The target is a UBN2_2 domain-containing protein from Cephalotus follicularis: MIFYTVLSTFSDTTEDVSESQLLSDEDYCRDYLLNCLSDRLAETYSKFKTAKEIWDNLDAQFRKEEELSKSHIVDKFLDFKFRQDMEITPQVTDLENMRSKMNNENIGVTGIFLVGAIIYKLPAA

The starting design is an 87-residue minibinder: STPDEKFIAMLLEMAEKHGSKKQIENVKRLREAYNDPKYRYQAEILLPGLRMLYKELKEQGVDDPKEIINIIAFNIELFVKKIDAQN

The site on the target is largely helical and hydrophobic, formed by I88, V92, I112, V115 and I119, with the charged E96 and R99 alongside. Two target loops complete it, one including F82 to M86 and the other running from L122 to A125. The binder covers this surface mainly with its third and fourth helices.

All the structures here are computed, as is every judgment of whether a replacement strengthens, weakens or preserves binding; nothing is measured. Each step starts from the best design so far, the parent sequence, and is compared with it.

## Step 1: L78M

Binder L78, on helix 4, rests against target I119. Once L78M is made, the binder is predicted to grip the target about as tightly as the parent sequence does. Methionine only grazes I119, which suggests that close packing here is dispensable. The replacement is not kept.

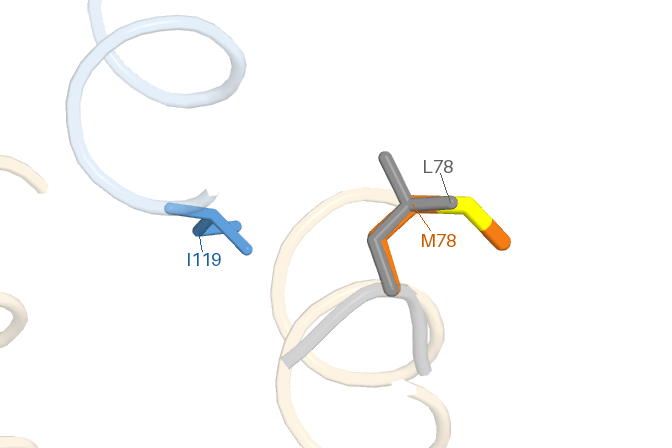
L78M beside target I119, with the old side chain in gray, the new one in orange and the target in blue. The close-ups each come from a single predicted structure, whose polar contacts are dashed; some don't hold up in repeat predictions, and the text doesn't count them.

## Step 2: G49Y/F79V

Binder G49, on helix 3, lies just within reach of target V92, V115 and I118, while binder F79 sits against target I119 and L122. In the G49Y/F79V variant, predicted recognition of the target is far poorer, and the parent sequence stays. The complex cannot be modelled reliably, so there are no new contacts to read. Tyrosine may not fit where glycine faces the target, and valine may be too short to stand in for the ring, but the two effects cannot be separated.

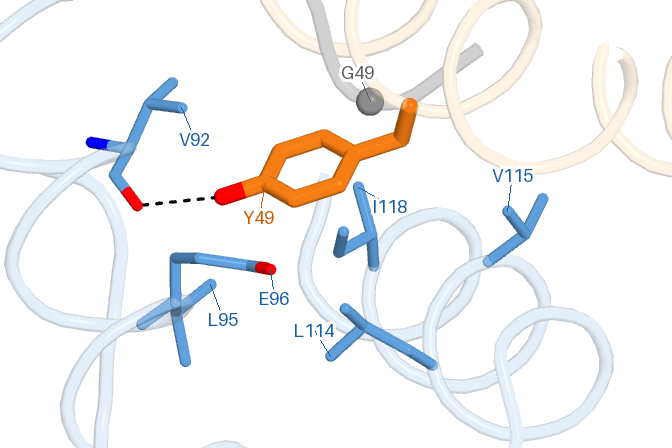
G49Y among target V92, L95, E96, L114, V115 and I118.

## Step 3: Y39F/L78F

The binder's loop residue Y39 touches target A125, and its L78 touches target I119. For Y39F/L78F, the prediction is essentially no change in affinity. F39 keeps the A125 contact, so the hydroxyl seems unnecessary. F78 reaches target G116 as well as I119, while binder K82 loses target L122. Neither replacement goes forward.

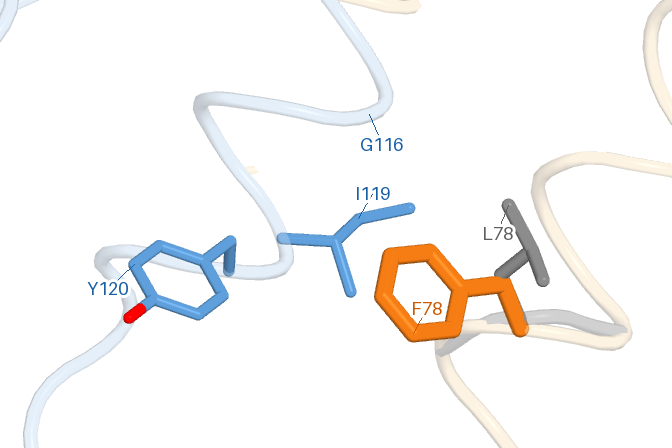
L78F with target G116, I119 and Y120.

## Step 4: P48A/R51M

On binder helix 3, P48 lies against target V92, and R51 makes no persistent contact with the target. The binder bearing P48A/R51M is predicted to engage the target more tightly, and it becomes the parent sequence.

A48 still meets V92, and M51 stays out of the interface. Binder E44 now touches target I88, although binder Q42 loses target A125 and binder K82 loses target L122. Proline lacks the amide hydrogen used in helical hydrogen bonding, so alanine may let the helix settle better, but this step alone cannot assign the credit.

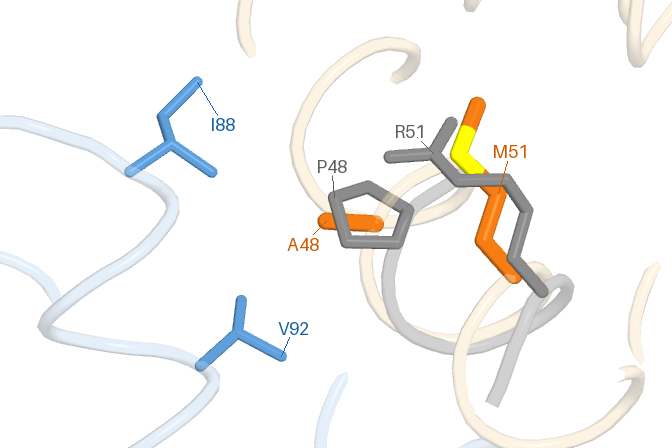
P48A/R51M with target I88 and V92.

## Step 5: P3E/Y41R

Binder P3, on helix 1, has no lasting target contact. Binder Y41 hydrogen-bonds to the backbone of target R83 and leans on target Q84, I88 and P123. With P3E/Y41R in place, the binder is expected to grip more tightly than the parent sequence, and both replacements are carried forward.

R41 hydrogen-bonds to the target backbone at R83, Q84 and M86 while still lying along Q84 and I88. Binder I45 picks up target P123, and binder Q86 loses its bond to target A125. Arginine's several donors suit a loop with exposed carbonyls, which is a plausible source of the gain. E3 stays off the target, but it could contribute through the binder's own fold.

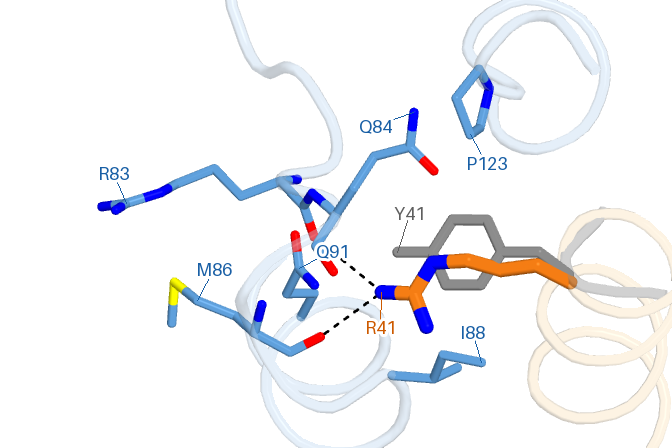
Y41R with target R83, Q84, M86, I88, Q91 and P123.

## Step 6: A48P/N75L

Binder A48 touches target V92. Binder N75, on helix 4, hydrogen-bonds to the backbone of target I112 and contacts V115 and I119. In the A48P/N75L variant, modelled recognition is intact but no better, so the parent sequence stands. The restored proline still meets V92, L75 lies against target I112 and V115, and binder Q86 regains its bond to target A125. Either both replacements are neutral or their effects cancel.

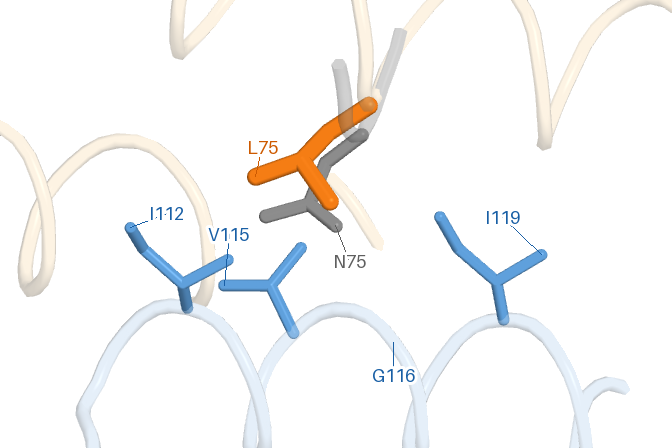
N75L with target I112, V115, G116 and I119.

## Step 7: N75L

Now binder N75, with the same contacts to target I112, V115 and I119, is replaced alone. The predicted outcome for N75L is a gain of affinity, and this becomes the parent sequence.

Leucine gives up the hydrogen bond and nestles against target I112 and V115. An aliphatic side chain probably suits this greasy patch better than an amide, which is costly to strip of water. The comparison with step 6 also implies that proline at binder position 48 cancels the benefit, supporting a role for P48A in step 4.

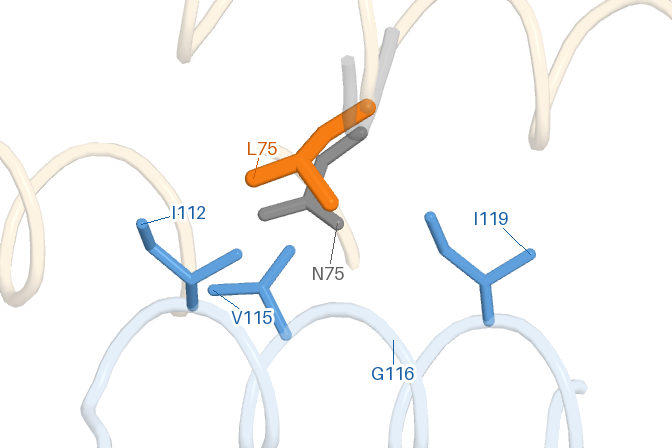
The single replacement N75L beside target I112, V115, G116 and I119.

## Step 8: L53V/L78Y

Binder L53 covers target G111, I112 and V115, and binder L78 meets target I119. The binder bearing L53V/L78Y is computed to engage the target far less tightly than the parent sequence, and it is dropped.

V53 keeps the same partners and Y78 adds target G116, but binder I45 loses target P123 and binder K82 loses its bond to the I119 backbone. These shifts hardly explain so large a loss. Since phenylalanine is tolerated at position 78 in step 3, suspicion falls on the shorter, β-branched valine or on the tyrosine hydroxyl.

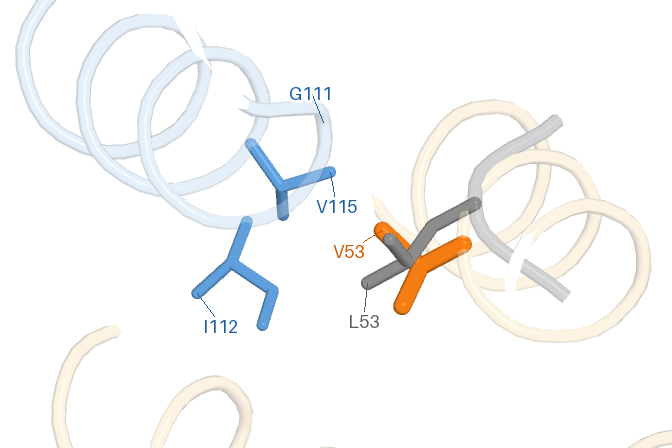
L53V with target G111, I112 and V115.

## Step 9: I45G/K82F

Binder I45 sits among target F82, I88, L122 and P123. Binder K82 lies on target I119 and hydrogen-bonds to the backbone of I119 and Y120. Once I45G/K82F is made, the predicted grip is far looser, and the parent sequence is retained.

G45 only skims the surface, and binder E44 loses target I88. The new phenylalanine touches target I119 and L122 but cannot make lysine's bonds, and binder Q86 gains a contact with target A124. A cavity between the target loops, a more flexible helix and the missing bonds could all contribute.

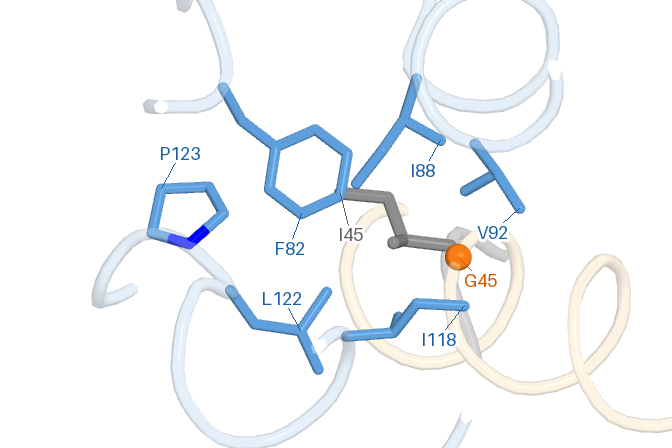
I45G among target F82, I88, V92, I118, L122 and P123.

## Step 10: M51Q/M52L

Binder M51 has no stable partner on the target, while its neighbour M52 rests on target E96. For M51Q/M52L, computed affinity is about unchanged, and neither replacement is kept. Q51 remains uninvolved, L52 just brushes target V92 and E96, and binder Q42 regains target A125. Neither position seems to need methionine.

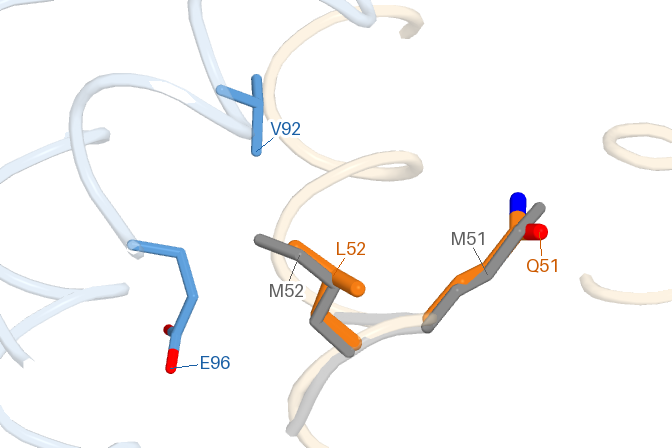
M51Q/M52L with target V92 and E96.

## Step 11: R41M/M52L

In the parent sequence, binder R41 bonds to target Q84 and the backbone of R83 and M86, and lies against Q84 and I88. Binder M52 meets target E96. The binder bearing R41M/M52L is predicted to engage the target about as tightly, and it is not adopted.

M41 loses the hydrogen bonds but keeps the packing on Q84 and I88, and L52 again makes only light contact. This tempers the reading of step 5: a long, flexible side chain at position 41 may matter more than the bonds at its tip.

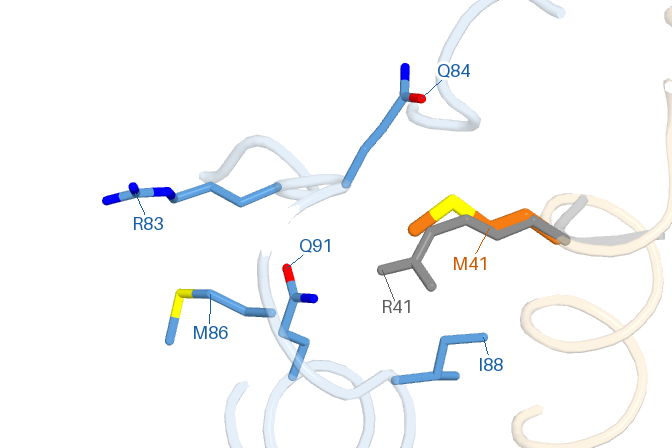
R41M with target R83, Q84, M86, I88 and Q91.

## Step 12: R41G

R41G removes the binder side chain that spans target R83, Q84, M86 and I88. In this variant, predicted recognition is poorer, so arginine stays. Glycine retains only a faint contact with I88, and binder Q42 loses its bond to the backbone of target P123. As a lone replacement, it indicates that the side chain contributes, probably through its own contacts and by steadying its neighbour.

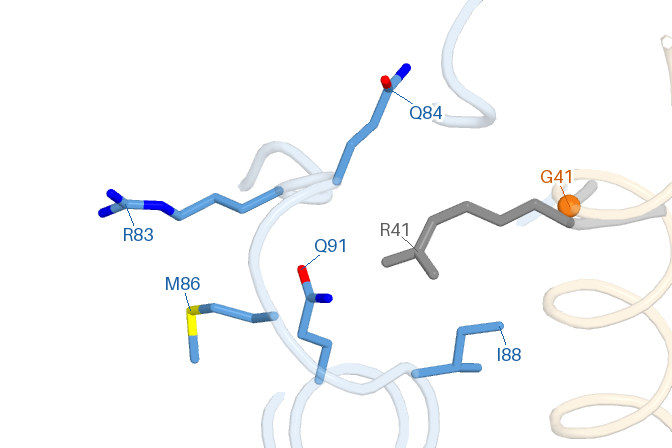
R41G with target R83, Q84, M86, I88 and Q91.

## Step 13: R41K/Q42R

Binder R41 holds the target loop around Q84, while binder Q42 touches target L122 and bonds to the P123 backbone. The prediction for R41K/Q42R is a loss of affinity, and the pair is set aside.

K41 contacts only target I88, so positive charge alone does not appear to reproduce arginine's role. R42 lies on target L122 and P123 and bonds to the A124 backbone. Binder Q86 gains bonds to that loop, but binder K38 and Y39 lose target A125, and binder K82 trades its bond to target I119 for packing on Y120. Either replacement could be responsible.

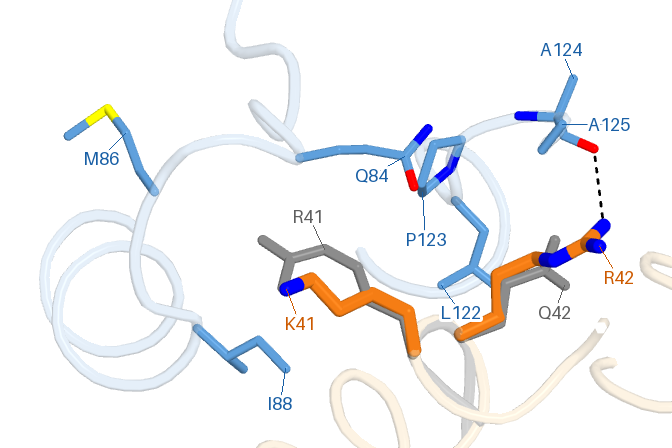
R41K/Q42R with target Q84, M86, I88 and L122 to A125.

## Step 14: R41M/Q42Y

The same binder residues change again: R41, against target R83, Q84, M86 and I88, and Q42, against target L122 and P123. Once R41M/Q42Y is made, the binder is expected to grip far more loosely than the parent sequence, which stays.

M41 packs as in step 11. Y42 makes extensive contact, including bonds to the target backbone from P123 to A125, and binder K82 regains target L122. Yet binder K38 and Y39 lose A125, and binder I45 loses P123. Given the earlier tolerance of methionine, tyrosine is the likelier cause, perhaps because its bulk displaces the target loop.

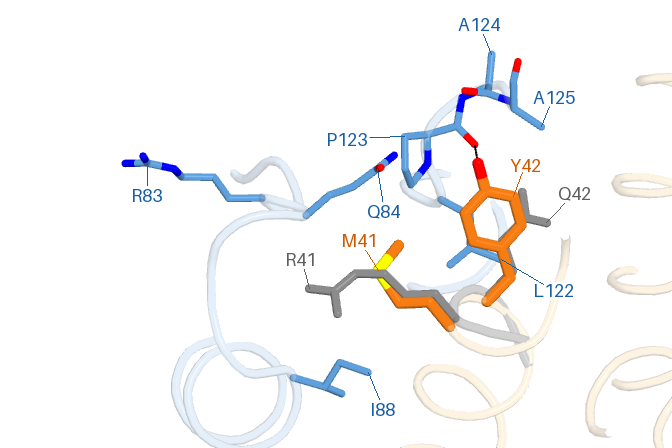
R41M/Q42Y with target R83, Q84, I88 and L122 to A125.

## Step 15: L78V/F79L

Binder L78 and F79 both rest on target I119, and F79 also reaches target L122. In the L78V/F79L variant, modelled recognition is poorer, and neither replacement is kept. V78 still meets I119, but L79 scarcely reaches either partner, and binder K82 stops packing against I119. Loss of the ring is a likely reason, though valine's low helix propensity may add to it.

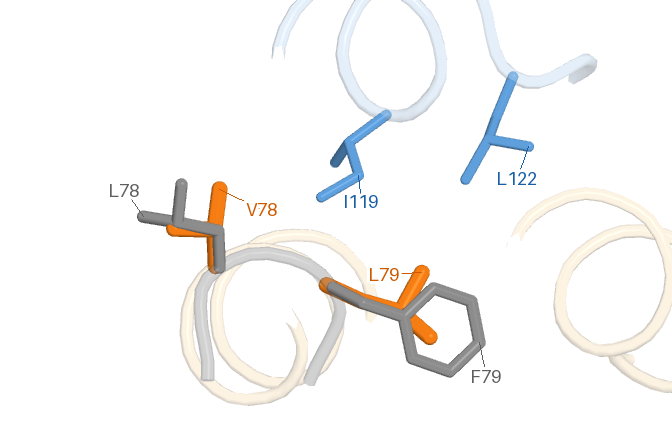
L78V/F79L with target I119 and L122.

## Step 16: M52L/L78K

Binder M52 contacts target E96, and binder L78 contacts target I119. The binder bearing M52L/L78K is predicted to engage the target about as tightly as the parent sequence, which is retained. Both new side chains make only glancing contacts, while binder L75 now reaches I119. That position 78 accepts a charge suggests it lies at the solvent-exposed rim.

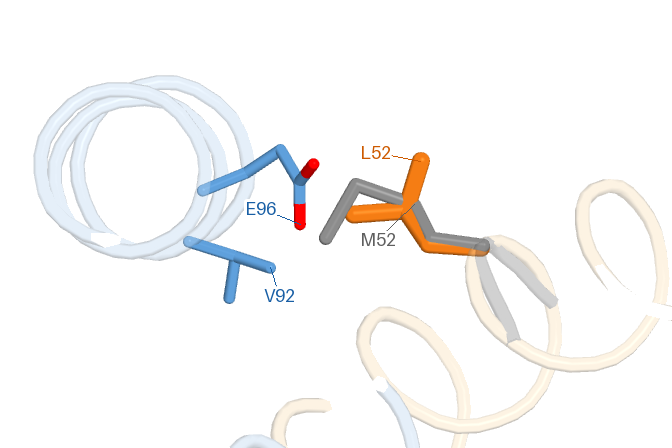
M52L with target V92 and E96.

## The resulting design

The best design overall comes from step 7. It carries P3E/Y41R/P48A/R51M/N75L and is predicted to bind far better than the start, with a confidently modelled interface.

Its sequence is: STEDEKFIAMLLEMAEKHGSKKQIENVKRLREAYNDPKYRRQAEILLAGLMMLYKELKEQGVDDPKEIINIIAFLIELFVKKIDAQN

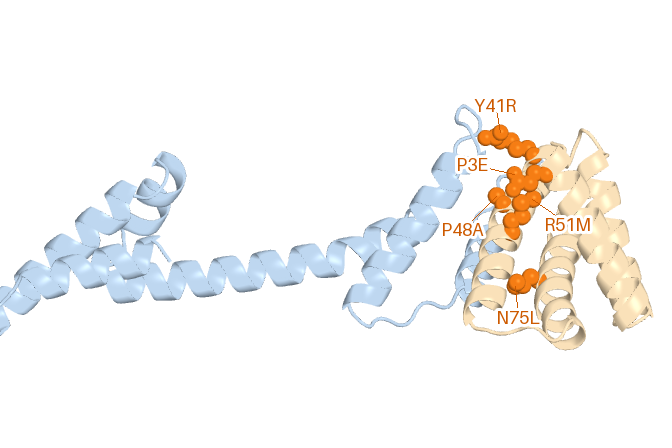
The final complex, with the target in pale blue, the binder in pale orange and the side chains that differ from the start as orange spheres.

## What this target wants

The predictions favor a hydrophobic face across two binder helices. I45 fills the space by target F82, I88 and L122, L53 and L75 cover target I112 and V115, and F79 lies over target I119 and L122. The preference for leucine over asparagine at 75 is isolated, whereas the case for 45, 53 and 79 rests on paired replacements. Binder helix 3 fares better with alanine than proline at 48, and probably needs a small residue at 49.

Around that face, binder position 41 favors a long side chain, arginine or apparently methionine, that reaches both target Q84 and I88. Binder Q42 and K82 hydrogen-bond to the target backbone and seem worth keeping. Binder E56 forms a salt bridge with target R99, though its value is untested. Binder positions 39, 51, 52 and 78 accept some variation without predicted gain.

The predictions argue against glycine at 41 and, less directly, against shrinking the central hydrophobic side chains or adding bulk at 42 or 49. Extra contacts at one position are no guarantee of improvement when its neighbours lose theirs.